Q: The target is a RidA family protein from Bacteroidota.

Target sequence: MTRIGVWVCFVLFLFTTSACNNNNDRKEYSDQKSTGAKHKWHWDNEHRQNEDAGYAQVVKVGNMLYISGIPTEDLSPKGIDQVYRALGKCLMANGASFADVVKETLYTTDIETMKKYNDVRKKFYKGDFPAATWVQISRLYEPDCKLEVELIAQLTDGK

Starting binder sequence: DLDAFLASLTPEQRAAFAAFRAAAENIDPDEDPDDTILDFSLGNMPPDASGNADPEEIGAAFEKLGREHYFFLRDFLEEARRRR

Backbone model:
């Protein structure tokens, strides 16, 4: 029936909109005191992400960036590297770098492999590590995915 | 334009951009420009691109350059690709 979407985890970045995002009460007086309007960023193929899957890759509110998880089915050093390179592109396109990351959350089906290859990830932070949570889970949204990483970053006054 | 851009940079950032500019002359037209920018911020660059400078110092300056001027750098690489 269907074309086999072998790289669904890599290509679509399908992070279904979580039901817990229905209550957006993050604003108090955003309109008069801050640049609190939401600014959204998507990959170049935004039709799939925005219209079909219903999420933004990055949401910027004030000086905070909320970056949707990047998944992979590939837990080799190369696959982990590609996850962090994709996160890096999200950061750069929105005025940030890994030095601006304040929180990393890492979900994996194989925590021992991720601990073994931690150096692949560490190089991106260049010694300035964020707050981090790493958990092993039974399953990601796409059944063949084995890792998903999301970030929160705080922009500083850049030039 | 390029003169205004260079005038806005610190000396360290100018050195980092010079390394980036030199690498752009040999860019693989199929390479994603974002990977090139990210590699420079990590200190991952061809040895000749950094000259006598420490690649880690170039990478640190480039990280700030990339935060402040990402779209200029991306456009710069895209233009270099089009000339091939």
């Amino acid at each position: 029936m269907t074309r086999i979407g072998v790289w669904v985890c890599f290509v679509l970045f399908l992070f279904t909109t979580s039901a817990c995002n229905n209550n957006n009460d993050r604003k108090e007086y955003s309109d008069q005191k801050s640049t609190g309007a939401k600014h959204k960023w998507h990959w170049d193929n935004e039709h799939r992400q925005n219209e079909d899957a219903g999420y933004a890759q990055v949401v910027k509110v004030g000086n905070m960036l909320y970056i949707s998880g990047i998944p992979t089915e590939d837990l080799s050093p190369k696959g982990i590297d590609q996850v962090y390179r994709a996160l890096g592109k999200c950061l750069m396109a929105n005025g940030a770098s890994f030095a601006d990351v304040v929180k990393e959350t890492l979900y994996t089906t194989d925590i021992e492999t991720m601990k073994k290859y931690n150096d692949v990830r560490k190089k991106f932070y260049k010694g300035d590590f964020p707050a981090a949570t790493w958990v092993q889970i039974s399953r990601l949204y796409e059944p063949d995915c084995k890792l998903e990483v999301e970030l929160i970053a705080q922009l500083t006054d850049g030039k | 334009d390029l003169d205004a851009f260079l005038a806005s940079l610190t000396p360290e950032q100018r050195a980092a951009f010079a390394a980036f500019r030199a690498a752009a002359e040999n860019i693989d037209p199929d390479e994603d420009p974002d990977d090139t920018i990210l590699d420079f911020s990590l200190g991952n660059m061809p040895p000749d691109a950094s000259g006598n400078a420490d690649p880690e110092e170039i990478g640190a300056a480039f990280e700030k350059l990339g935060r402040e001027h990402y779209f200029f750098l991306r456009d710069f690489l895209e233009e270099a690709r089009r000339r091939r």

All structures and binding changes here are computed predictions, not laboratory measurements.

What happens with glutamate in place of the binder's Gly59 and valine in place of Tyr70?

A: This variant is expected to hurt binding badly. Glu59 gains a salt bridge to target Lys126, but where Tyr70 rested against target Met92 and Ala93, the smaller valine reaches only Met92. The binder shifts, and its Glu63 loses hold of target Ser97. Neither replacement can be blamed alone, and the starting design remains the baseline.

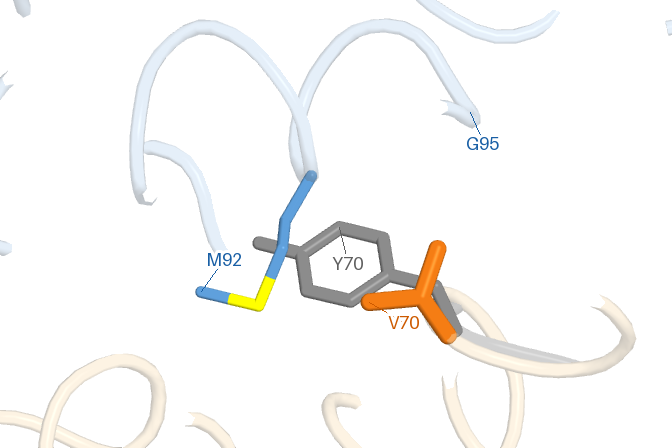
Valine in place of Tyr70 near target Met92 and Gly95, with the old side chain gray, the new one orange and target residues blue. Each close-up shows one of several predicted models, with close polar atoms joined by dashes; the text counts only contacts that most of the models share.

Q: What about leucine in place of the binder's Glu68?

A: It is expected to hurt a great deal. Neither side chain at this helix position touches the target steadily, so the contacts don't explain the loss.

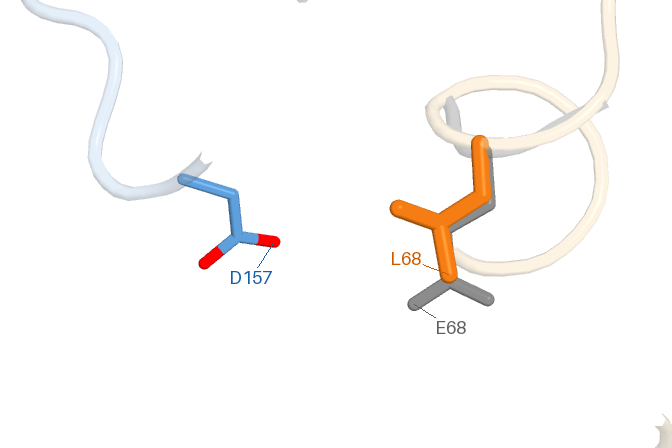
Leucine in place of Glu68, with target Asp157.

Q: And alanine in place of Glu63, with leucine in place of Arg67?

A: The pair is expected to hurt severely, and the binder's position can no longer be predicted with confidence. In the baseline, Glu63 hydrogen-bonds to target Ser97 and the Ala99 backbone and pairs with Lys126. Arg67 pairs with target Asp100 and hydrogen-bonds to Thr156. Nonpolar side chains can supply none of these bonds, which probably accounts for the damage.

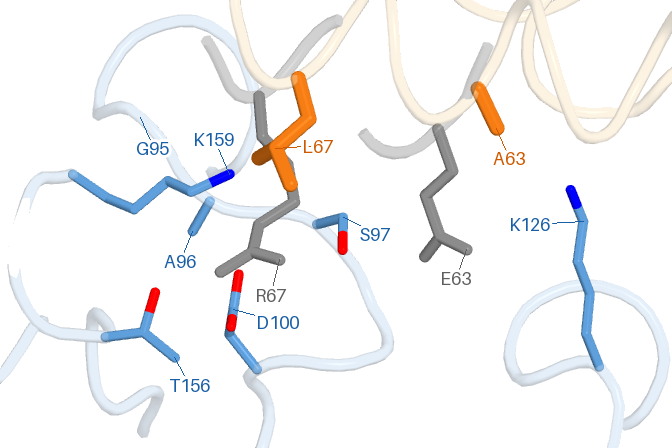
Alanine in place of Glu63 and leucine in place of Arg67, with target Ser97, Asp100, Lys126 and Thr156.

Q: How does serine in place of Asp39 fare, alongside phenylalanine in place of Tyr70?

A: They are expected to hurt. Phe70 keeps the ring's contacts with target Met92 and Ala93, but Ser39 only grazes target Arg85, where aspartate made a salt bridge. The binder's Arg67 also loses its pairing with target Asp100. The missing charge is a plausible cause, though the replacements aren't separated.

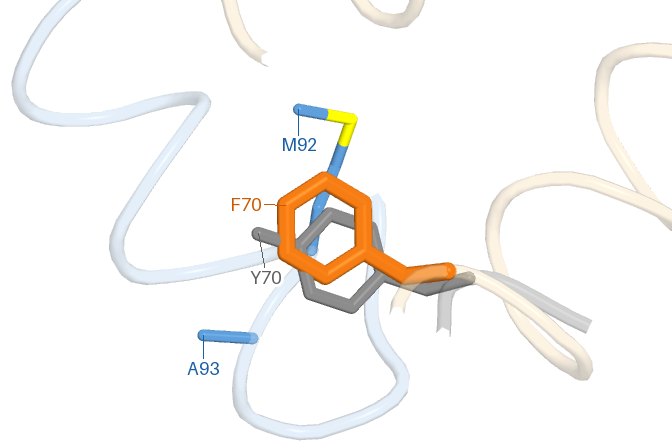
Phenylalanine in place of Tyr70, with target Met92 and Ala93.

Q: What does serine in place of Ala60 do?

A: Binding is expected to stay about the same. Both small side chains merely brush target Lys126, so the hydroxyl seems to add little. The baseline keeps alanine.

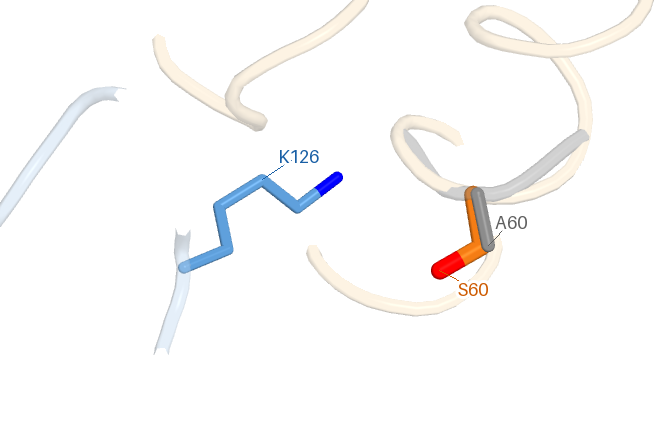
Serine in place of Ala60, with target Lys126.

Q: What about valine in place of Thr36, with proline in place of Met45?

A: Together they are expected to help, and this variant becomes the baseline. Neither helix position 36 nor loop position 45 contacts the target steadily, before or after. Elsewhere, the backbone of binder Gly59 gains a hydrogen bond to target Lys126. Proline might stiffen the loop, but the credit can't be divided.

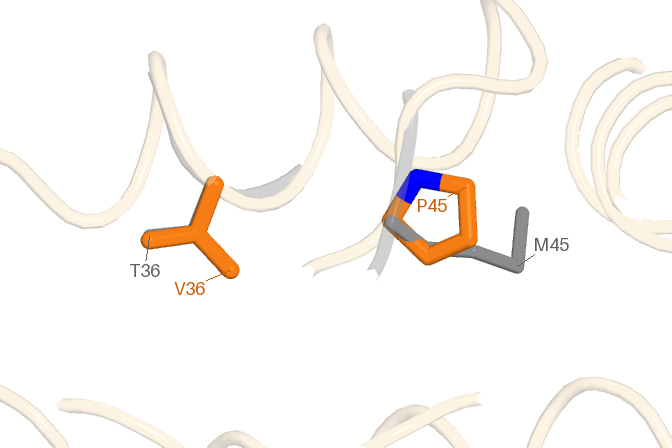
Valine in place of Thr36 and proline in place of Met45, with no target residue close enough to draw.

Q: And lysine in place of the binder's Arg74?

A: It is expected to make little difference. The positive charge is preserved, and neither side chain has a lasting target contact in this pose. Arginine stays.

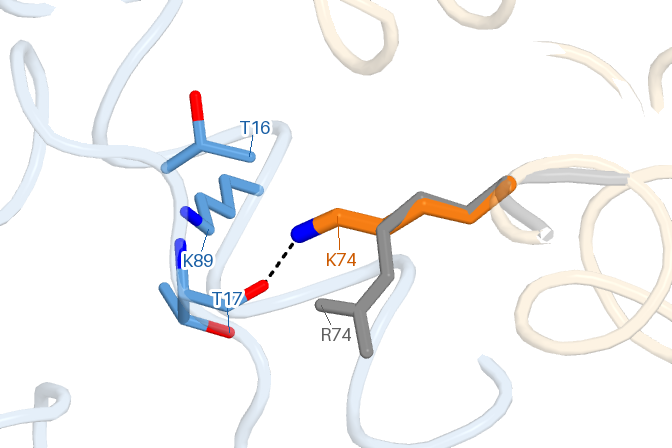
Lysine in place of Arg74, with target Thr16, Thr17 and Lys89.

Q: What follows from proline in place of Tyr70?

A: That is expected to hurt. The ring's packing on target Met92 and Ala93 gives way to a contact with Gly95, the binder moves, and its Arg67 slips off target Ala96 and Ser97. Proline lacks tyrosine's broad surface and can distort a helix, and either could contribute.

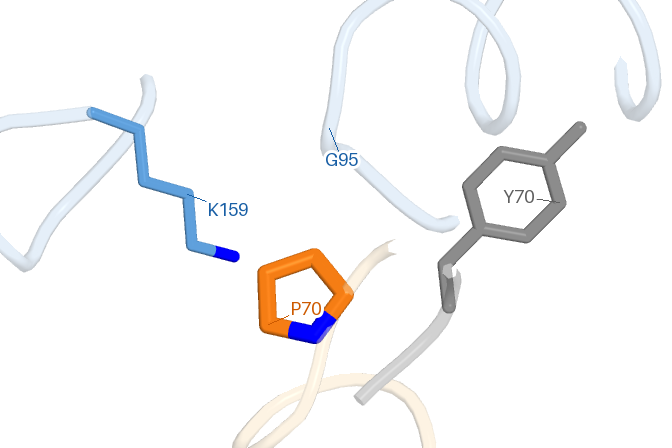
Proline in place of Tyr70, with target Gly95 and Lys159.

Q: How about proline in place of Ala60 and glutamate in place of Arg67?

A: This combination is expected to hurt. Pro60 loses alanine's faint touch on target Lys126. Glu67 still lies against target Ala96 and Ser97, adds a hydrogen bond to Ser97, and trades arginine's bond to the Lys159 backbone for a salt bridge with that residue. However, it also puts negative charge beside target Asp100. The pose shifts and binder Gly59 loses its hydrogen bond. Repulsion, helix strain or both may be responsible.

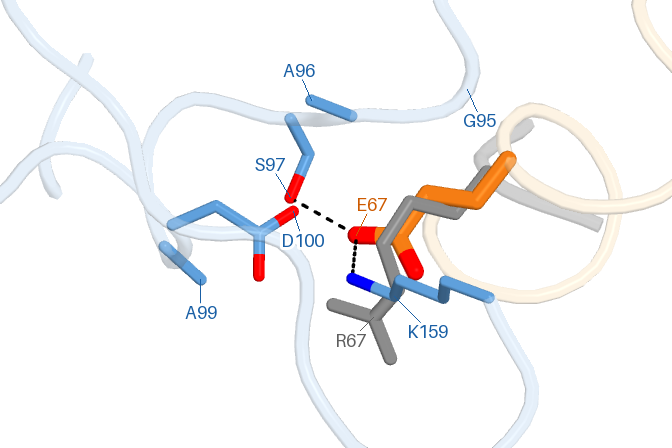
Glutamate in place of Arg67, with target Ala96, Ser97, Asp100 and Lys159.

Q: What happens with arginine in place of Glu68?

A: It is expected to hurt. Arginine just reaches target Asp157, where glutamate had no steady partner, but the binder shifts, losing the contacts of its Gly59 with target Lys126 and its Arg67 with target Ser97. Since leucine also fared poorly here, glutamate may matter indirectly, perhaps through the binder's own shape or charge.

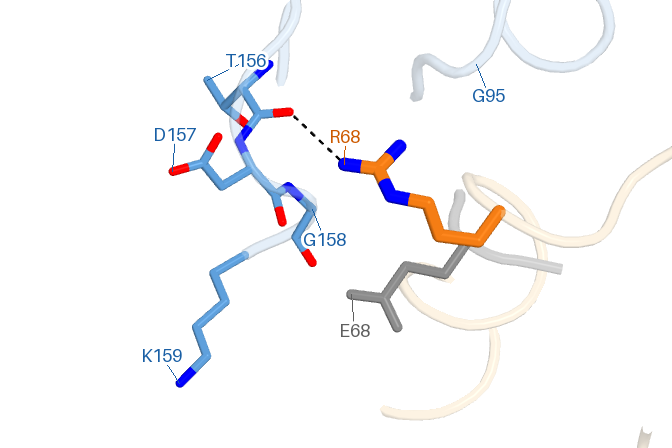
Arginine in place of Glu68, with target Asp157 and neighbors including Thr156 and Lys159.

Q: And aspartate in place of Gly66?

A: It is expected to help greatly, and the variant becomes the baseline. Glycine in this binder loop had no steady contact, and aspartate only skims target Gly95, but the pose changes. Binder Arg67 leaves target Ala96 to pack against Ala93 and hydrogen-bond to its backbone. Binder Glu63 gains a backbone hydrogen bond to target Lys159 while losing its bond to Ser97, and the Gly59 bond goes too. The benefit probably comes from this repositioning.

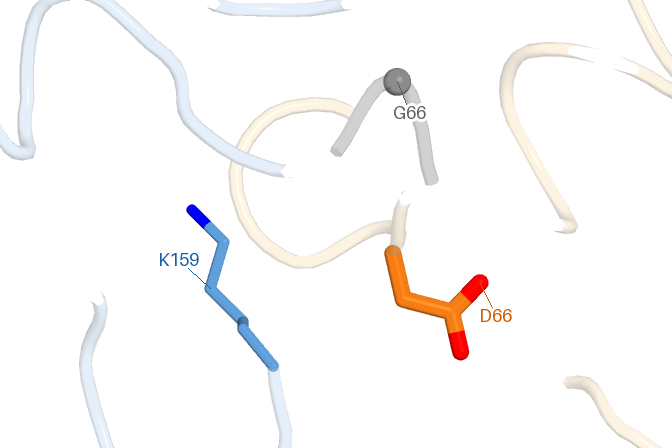
Aspartate in place of Gly66, with target Lys159.

Q: What does methionine in place of Ser41 do?

A: This replacement is expected to help, and it joins the baseline. The backbone hydrogen bond to target Lys126 survives, while the longer, nonpolar side chain now reaches target Met92. Binder Asp34 also settles against Met92, Asp32 takes over its salt bridge to target Lys89, and binder Phe71 meets target Asp25. Fuller burial of Met92 is a likely reason for the gain.

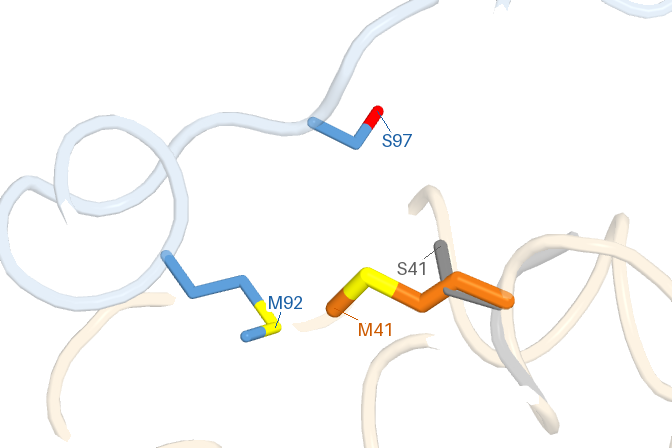
Methionine in place of Ser41, with target Met92 and Ser97.

Q: What about alanine in place of Leu42?

A: It is expected to hurt sharply. Leucine packed against target Phe124, whereas alanine only grazes Lys126. Binder Leu38 also loses target Phe98, and binder Arg67 and Phe71 both lose target Asp25. Leucine's bulk appears to support the wider interface.

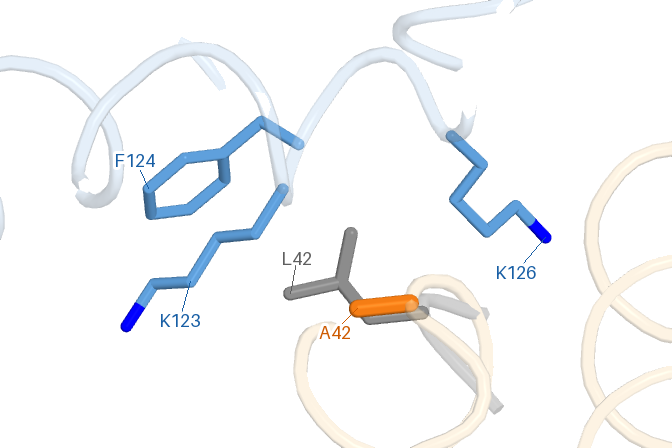
Alanine in place of Leu42, with target Lys123, Phe124 and Lys126.

Q: And alanine in place of Pro47?

A: Binding is expected to be essentially unchanged. Neither residue at this binder loop position has a steady target contact, and the baseline keeps proline.

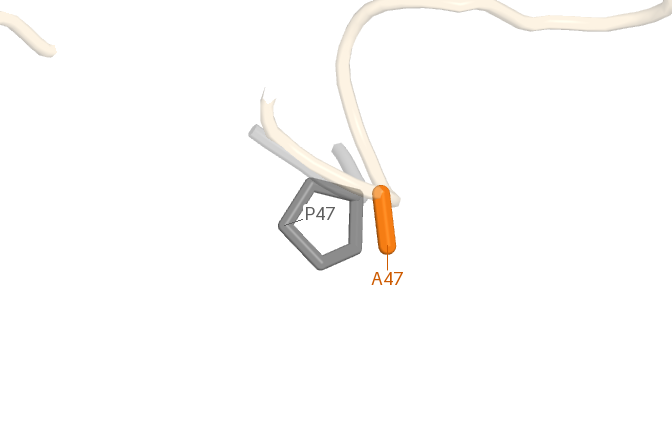
Alanine in place of Pro47, with no target residue close enough to draw.

Q: How does leucine in place of Arg67 fare on its own?

A: It is expected to hurt. In this baseline, arginine hydrogen-bonds to the backbones of target Asp25 and Ala93 and lies against Tyr29, Ala93 and Asn94. Leucine touches only target Gly95, probably because it is shorter and its side chain cannot donate hydrogen bonds. A new salt bridge from binder Asp35 to target Lys89 doesn't make up the loss.

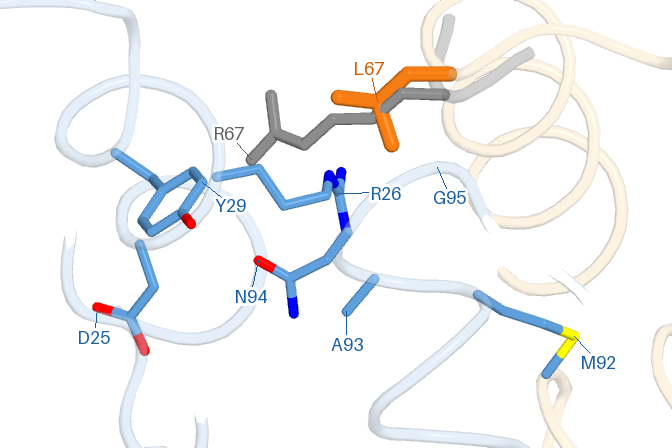
Leucine in place of Arg67, with target Asp25, Tyr29, Ala93, Asn94 and Gly95.

Q: Which design comes out best overall?

A: The one carrying Val36, Met41, Pro45 and Asp66. It is predicted to bind far better than the starting design, with a confidently modelled interface.

Its sequence: DLDAFLASLTPEQRAAFAAFRAAAENIDPDEDPDDVILDFMLGNPPPDASGNADPEEIGAAFEKLDREHYFFLRDFLEEARRRR

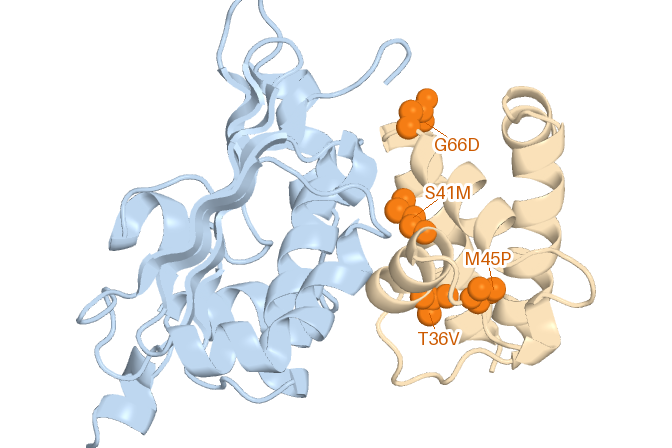
The final complex, with the target pale blue, the binder pale orange and side chains that differ from the start as orange spheres.

Q: What does this target want from a binder?

A: The predictions favor nonpolar packing bordered by complementary charges. Binder Ile37, Leu38, Met41 and Tyr70 cover target Met92, Leu42 meets target Phe124, and the rings of Tyr70 and Phe71 lie on target Ala93. Acidic binder residues answer the target's positive charges: Asp32 with Lys89, Asp35 and Asp39 with Arg85, Glu63 with Lys126, and Asp75 with Arg26. Binder Arg74 pairs with target Asp25 in the final pose, and position 67 favors arginine's reach and hydrogen bonding. Several of these roles rest on modelled contacts alone.

Away from the main contacts, the predictions favor Asp66, Glu68 and the combination of Val36 and Pro45. They argue against shrinking Leu42, putting proline at 70, or stripping the polar side chains from 63 and 67. They also caution against judging a variant by a new salt bridge, which can come with a worse predicted fit overall.